Researcher: The target is an adenine methylase from Gammaproteobacteria.

Target sequence: MNKQYNIIYADPPWSFNSKNTGGSMKSGAAAKYDTMTLEQMKALDVPAICAPDCVLVMWYVSSQPQEALDLVKAWGFTIKNMNAFIWQKLTTNLMPHFGMGYWTRAGAECALIAVRGKPKAANRAIRQVRAEMLGQHSEKPSIYRDEIVNLCGDVPRLEMFARTAAAGWDVWGNEIESSLDINQVKTA

Starting minibinder: MTEEELLARLYARLRRRGFDEDEFDEFAQQNQDEARLRVADMNLSPLEKYEAYLDILEREFREYQRRR

Co-folded model of the target and the binder:
């Protein structure tokens, strides 16, 4: 019997080589190992490892909001909050990041909350916006693992597309020794 | 020199070379994290890193346009 999780936390490796985006700087072997297509991600049998009541916390990119919603739906979740967590990016000098974007300077990233069943919040005082420094790699701030546990409770939890291990979290990803296999299903 | 001034100079170069600034913004929003990571370990001041970051995006955008 597969382990069933009450929390799925994901930072999917979104592909930017689609016909409808501005293109990607990644190429060759790095592109092959660093991204997945939306169809490949939809094919992951995430529902098979979800408890009846399950929360999805998923980072997405602001230029691909429909792809994020399509994946949420394909994994059988109902979207509840598109901007449940907002990471205000800080430079090493603790100044707001002045990043490139479409028309406005990009300075934040967001994670959505979606649900299966009727999970309950353990803590309703978690703040939406948190300022955290940019890391030396592309990882999201590690504090969010603690924030999610505070929000949802000390329940079985999986980080998908994980790059590092964290206490209390099972992990799954191409860049780490995974705690489990996630099967792929053939889409109709 | 400020980040805003470096940015203004970038868009002035794009205009002079006949590139569409909105197409650049579409490209840049997809690739700004990769460009940032490429300069993260450089031994440069914060402003010099910002300039290098913009230069990488401009260079890569021009290459992307040539391939289209």
């Amino acid at each position: 019997m597969n382990k069933q999780y009450n929390i799925i936390y994901a930072d999917p490796p979104w592909s930017f080589n689609s016909k409808n985006t501005g293109g990607s700087m990644k190429s060759g072997a790095a592109a092959k190992y660093d991204t997945m297509t939306l169809e490949q991600m939809k094919a992951l049998d995430v529902p098979a490892i979800c408890a009846p009541d399950c929360v999805l916390v998923m980072w997405y990119v602001s230029s691909q909001p429909q792809e994020a919603l399509d994946l949420v739906k394909a994994w059988g979740f109902t979207i509840k909050n598109m901007n449940a967590f907002i990471w205000q990016k800080l430079t090493t000098n603790l100044m707001p990041h002045f990043g490139m974007g479409y028309w406005t300077r990009a300075g934040a990233e967001c994670a959505l909350i979606a649900v299966r069943g009727k999970p309950k919040a353990a803590n309703r005082a978690i703040r939406q916006v948190r300022a955290e420094m940019l890391g030396q790699h592309s990882e999201k701030p590690s504090i969010y693992r603690d924030e999610i546990v505070n929000l949802c409770g000390d329940v079985p939890r999986l980080e998908m597309f994980a790059r590092t291990a964290a206490a209390g979290w099972d992990v799954w990803g191409n860049e780490i020794e995974s705690s489990l296999d996630i099967n792929q299903v053939k889409t109709a | 020199m400020t980040e805003e001034e470096l940015l203004a100079r970038l868009y002035a170069r794009l205009r002079r070379r006949g590139f569409d600034e909105d197409e650049f913004d579409e490209f840049a929003q997809q690739n700004q994290d990769e460009a940032r990571l490429r300069v993260a370990d450089m031994n440069l001041s914060p402003l010099e890193k910002y300039e290098a970051y913009l230069d990488i995006l401009e260079r890569e955008f021009r290459e992307y346009q040539r391939r289209r």

Modeller: All structures and outcomes here are a model's predictions, plausible but unconfirmed by measurement.

Researcher: What does Y11W/Q29M do to the binder?

Modeller: Predicted affinity is lower. In helix 1, Y11 rests against the target's M100, a contact tryptophan loses. In helix 2, methionine trades Q29's contact with target S63 for F16, M100 and Y102. Either mutation could be responsible.

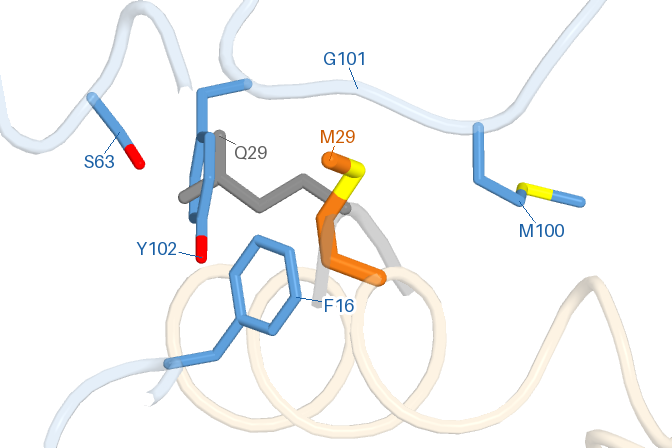
Q29M near target F16, S63 and M100, with the old side chain gray, the new one orange and target residues blue. These views use one predicted model apiece and draw its polar contacts as dashes; the description keeps to bonds found in a majority of the models.

Researcher: How about N31E, in helix 2?

Modeller: Predicted affinity is essentially unchanged, so the baseline stays. Asparagine hydrogen-bonds to the target backbone at G23 and M25. Glutamate keeps only the M25 bond, suggesting that the G23 bond is dispensable here.

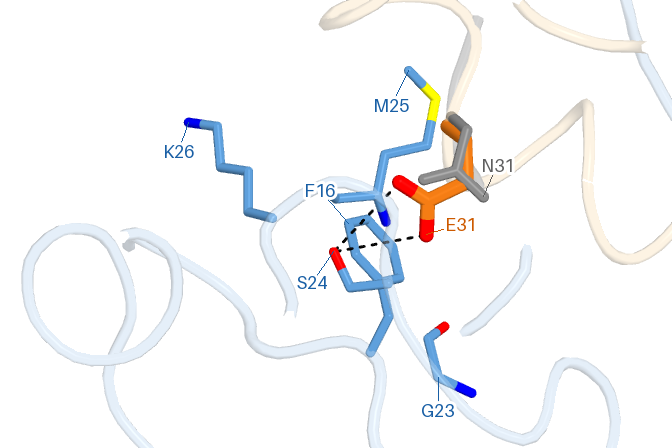
N31E beside target G23, S24 and M25.

Researcher: And Q29L/Y50L?

Modeller: The pair is computed to be strongly unfavorable, with no reliable binding pose. Leucine cannot reproduce the hydrogen bond from Y50, in helix 3, to the target's F98 backbone, and it removes the polar group beside target S63. Either loss might matter.

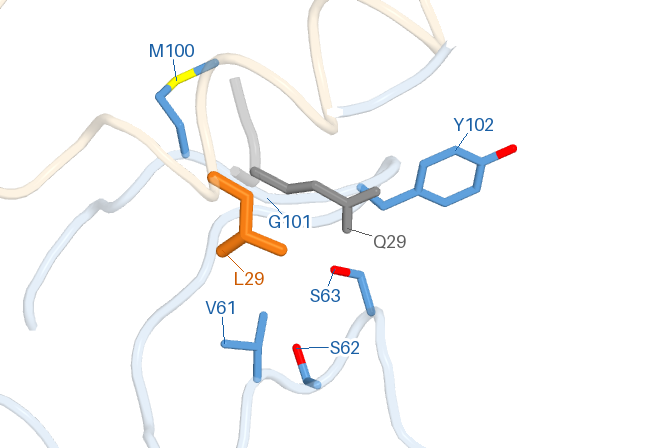
Q29L near target S62, S63 and G101.

Researcher: What happens with Q29E?

Modeller: Predicted affinity holds about level, and the mutation is not kept. Glutamate still touches the target's G101 and now hydrogen-bonds to S63. Elsewhere, binder D25 gains a salt bridge to target R105 while binder D33 loses one to K89, so the changes may cancel.

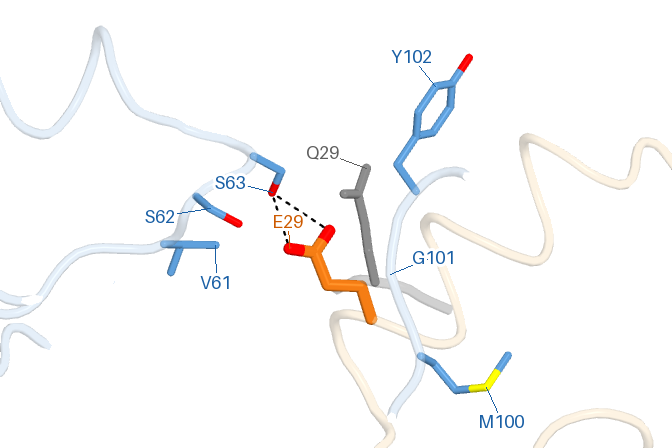
Q29E near target S63 and G101.

Researcher: What about Q29L/Y64F?

Modeller: Predicted affinity is much lower, and the model cannot place the binder with confidence. Y64, in helix 3, lies against the target's G22 and G23 in the baseline. Both pairs containing Q29L lose their pose, which casts suspicion on that leucine without isolating it.

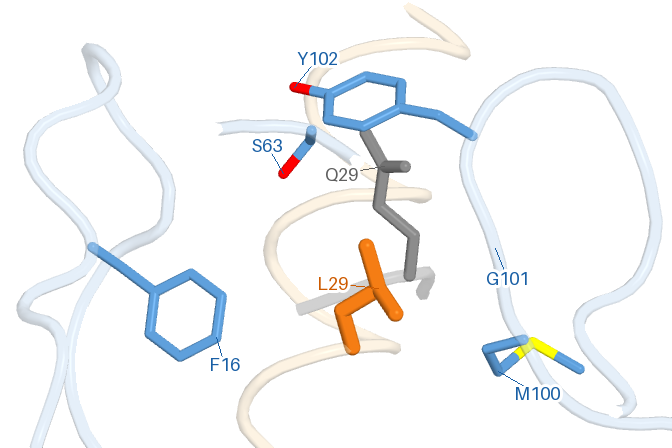
Q29L near target F16, S63 and G101.

Researcher: How does Q32M fare, in helix 2?

Modeller: It is computed to be unfavorable. Methionine keeps glutamine's contact with the target's M100 and adds A106. Some contacts vanish elsewhere, but they also vanish with the neutral Q29E, so they explain little. The glutamine's polar tip may be useful here.

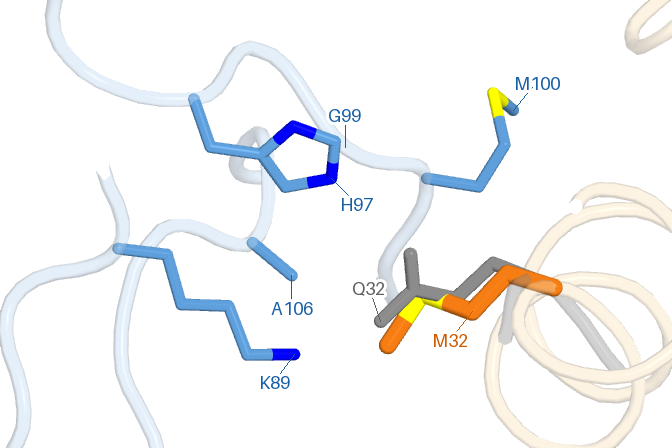
Q32M beside target M100 and A106.

Researcher: And Q30I, in the same helix?

Modeller: Predicted affinity is higher, and this becomes the baseline. Glutamine touches the target's F16 and hydrogen-bonds to S63. Isoleucine gives up that bond but nestles against W14, S15, F16 and V61. This largely hydrophobic patch probably suits a branched, nonpolar side chain better than an amide.

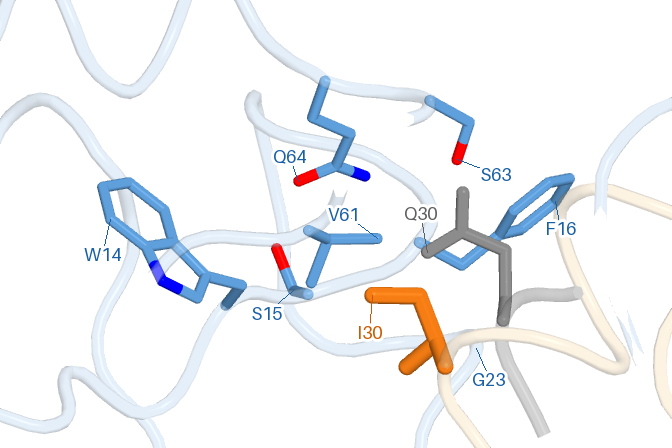
Q30I among target W14, S15, F16 and V61.

Researcher: What does A28K/L57I do on that baseline?

Modeller: It is computed to be highly unfavorable, leaving no dependable pose. A28, in helix 2, sits against the target's M100, while L57, in helix 3, only grazes M25 and M100. A long, charged lysine may not fit there, though isoleucine could also disturb the packing.

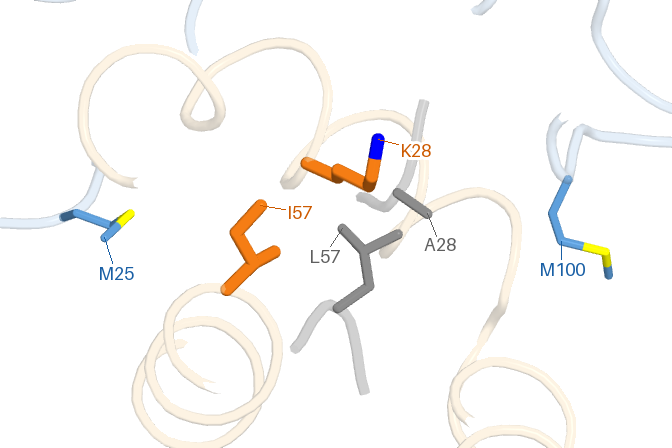
A28K/L57I near target M25 and M100.

Researcher: And L57A?

Modeller: This mutation is computed to be favorable and joins Q30I in the baseline. Although smaller, alanine settles against the target's M100, which leucine hardly reaches. Binder I30 also gains contact with target T21 and G23. Less bulk may let the helices seat more closely.

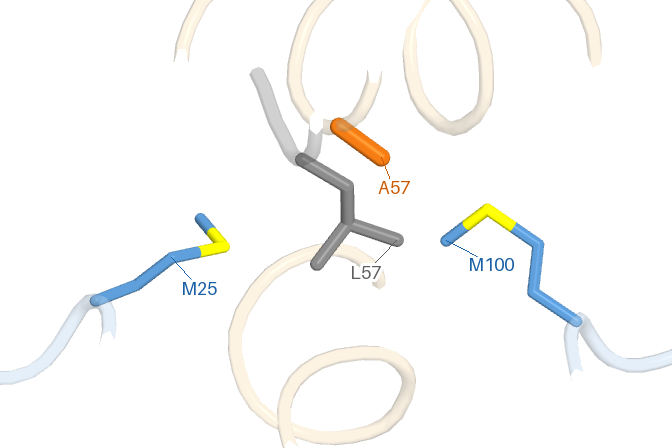
L57A near target M25 and M100.

Researcher: What comes of D33N, in helix 2?

Modeller: Predicted affinity falls sharply. Aspartate only brushes the target's S138, and asparagine makes no stable contact. Binder I30 and N31 both lose their hold on target G23, but the contacts at position 33 do not explain so large a drop.

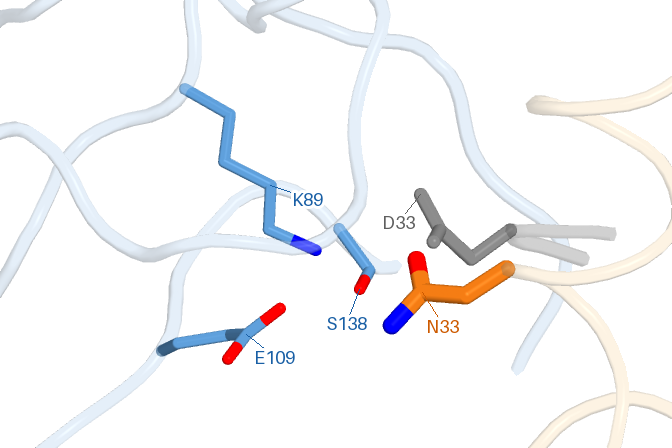
D33N near target K89, E109 and S138.

Researcher: How about Q29E/Y64L?

Modeller: Predicted affinity is higher, and both mutations enter the baseline. The pose shifts, with glutamate hydrogen-bonding to the target's S63 side chain and the backbone of S62 and S63, groups well suited to a carboxylate. Position 64 leaves target G22 and G23 for the aromatic ring of F16, which binder E23 and E26 also reach. Q29E alone was neutral on an earlier baseline and Y64L has no separate trial, so the credit belongs to the pair.

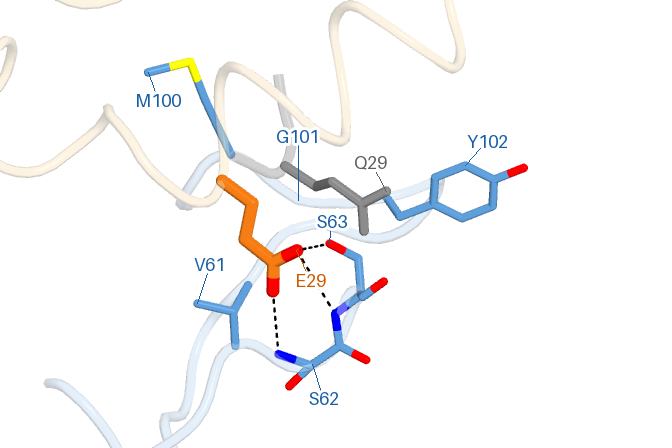
Q29E beside target V61, S62, S63 and G101.

Researcher: What does D33N do in this pose?

Modeller: It is computed to be unfavorable. Both side chains touch the target's S138, and asparagine removes a like-charge pairing with target E109, which might have been expected to help. Perhaps the charge is useful toward target K89, its partner in the starting design, but the present contacts do not show that.

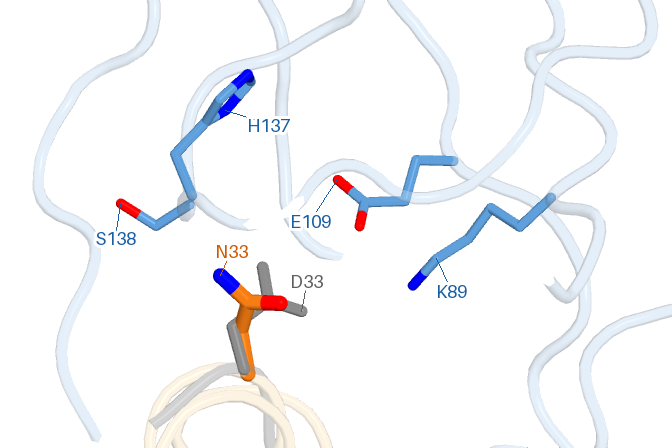
D33N near target K89, E109, H137 and S138.

Researcher: And N31I/D33N?

Modeller: Predicted affinity is lower than the baseline's. N31 now only skims the target's F16, K26 and S27, whereas isoleucine touches target Y33. The new asparagine hydrogen-bonds to the target's S138 backbone, and binder R38 approaches the like-charged target K32. D33N is unfavorable by itself, so isoleucine's own effect is unclear.

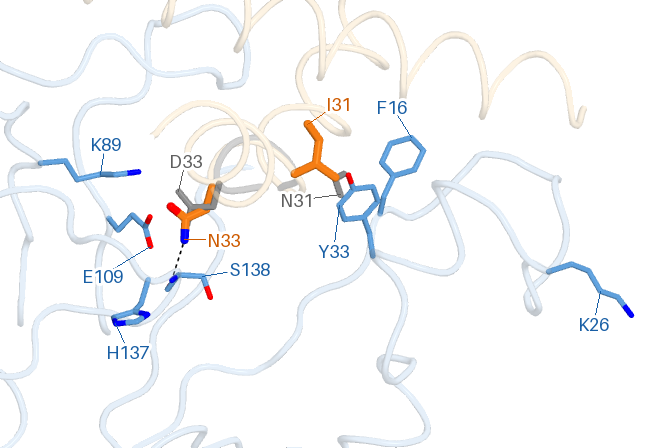
N31I/D33N near target F16, Y33, E109 and S138.

Researcher: What about L37R, further along helix 2?

Modeller: The swap is computed to be unfavorable. Leucine lies against the target's Q136 and H137. Arginine hydrogen-bonds to the H137 backbone, but binder R36 loses its own bond there, and the new positive charge sits near target R163. Repulsion may add to the cost of replacing leucine's packing.

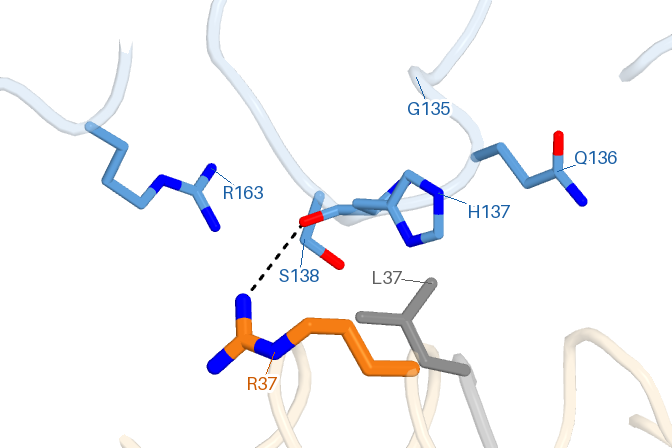
L37R near target H137, S138 and R163.

Researcher: And L37G?

Modeller: Predicted affinity drops. Glycine scarcely touches the target's Q136 and loses H137, and it also tends to destabilize helices. Together with the arginine trial, this suggests that the position benefits from a substantial, uncharged side chain.

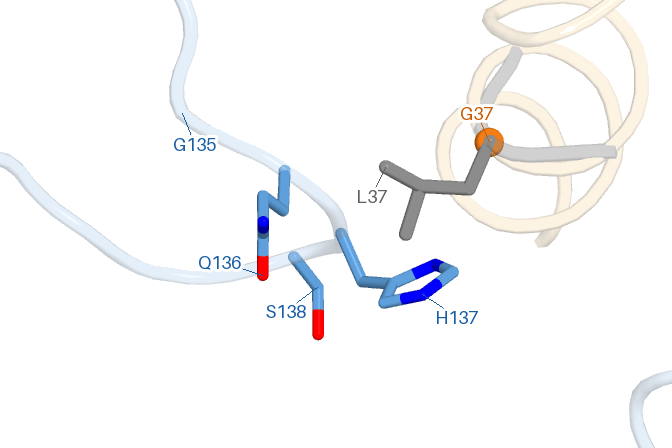
L37G beside target Q136 and H137.

Researcher: How does the neighboring R36Y fare?

Modeller: It is computed to be unfavorable. Arginine leans on the target's L134 and hydrogen-bonds to the backbone of G135 and H137. Tyrosine keeps L134 but turns toward target T91 and H97, bonding to T92. These new contacts apparently cannot replace arginine's grip on the backbone.

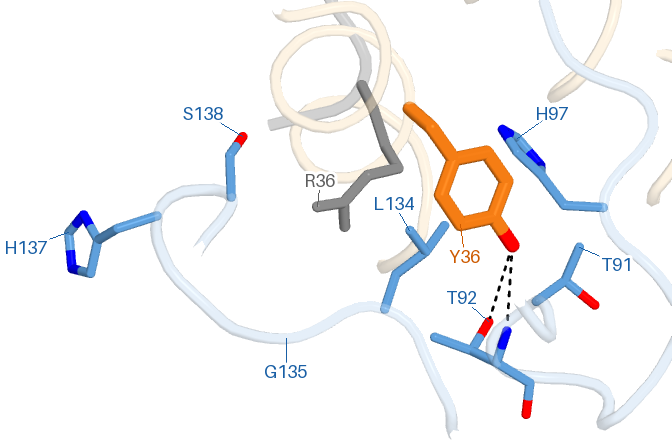
R36Y among target T91, T92, L134, G135 and H137.

Researcher: And R59E, in helix 3?

Modeller: Predicted affinity is about the same, so the baseline stands. Neither side chain makes lasting contact with the target, which is probably why reversing the charge matters so little.

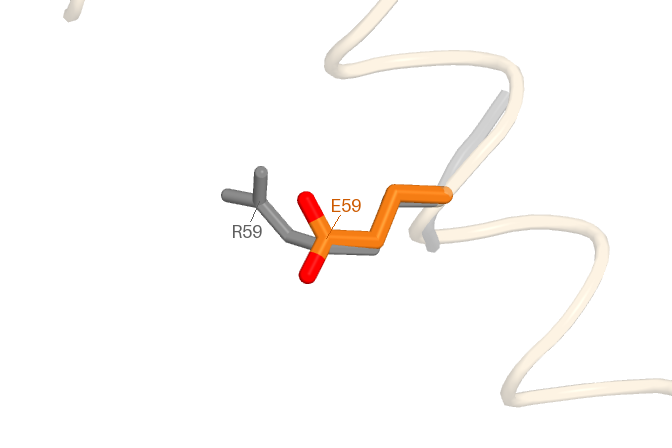
R59E, with no target residue close enough to draw.

Researcher: Which design is best overall?

Modeller: The one carrying Q29E/Q30I/L57A/Y64L. Its predicted affinity is far higher than the starting design's, and its interface is modelled with confidence.

Final sequence: MTEEELLARLYARLRRRGFDEDEFDEFAEINQDEARLRVADMNLSPLEKYEAYLDIAEREFRELQRRR

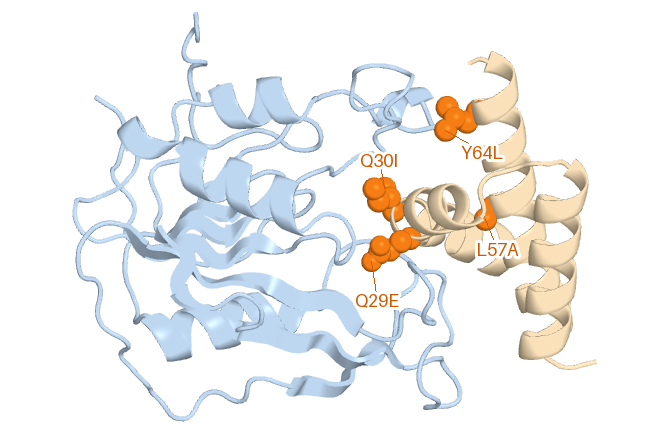
The final complex, with the target pale blue, the binder pale orange and the mutated side chains as orange spheres.

Researcher: What does this target want from a binder?

Modeller: The predictions favor nonpolar packing around the target's F16 and M100. Binder I30 and L64 meet F16, while the small A28 and A57 sit against M100 alongside Q32, Y53 and L54. Binder Y50 and Y53 bond to the target backbone at F98 and M100, though neither is probed alone.

Around these patches, the predictions favor polar side chains that grip the target's loops: glutamate at binder position 29 for S62 and S63, at least alongside L64, and arginine at 36 for G135 and H137. They also favor keeping the binder's Q32, L37 and D33, despite the acidic target residue near that aspartate.

They argue against methionine at 32, asparagine at 33, tyrosine at 36, and arginine or glycine at 37. Leucine at 29 and lysine at 28 are suspect, although they appear only in pairs. An added contact or a removed like-charge pairing does not by itself mean higher predicted affinity.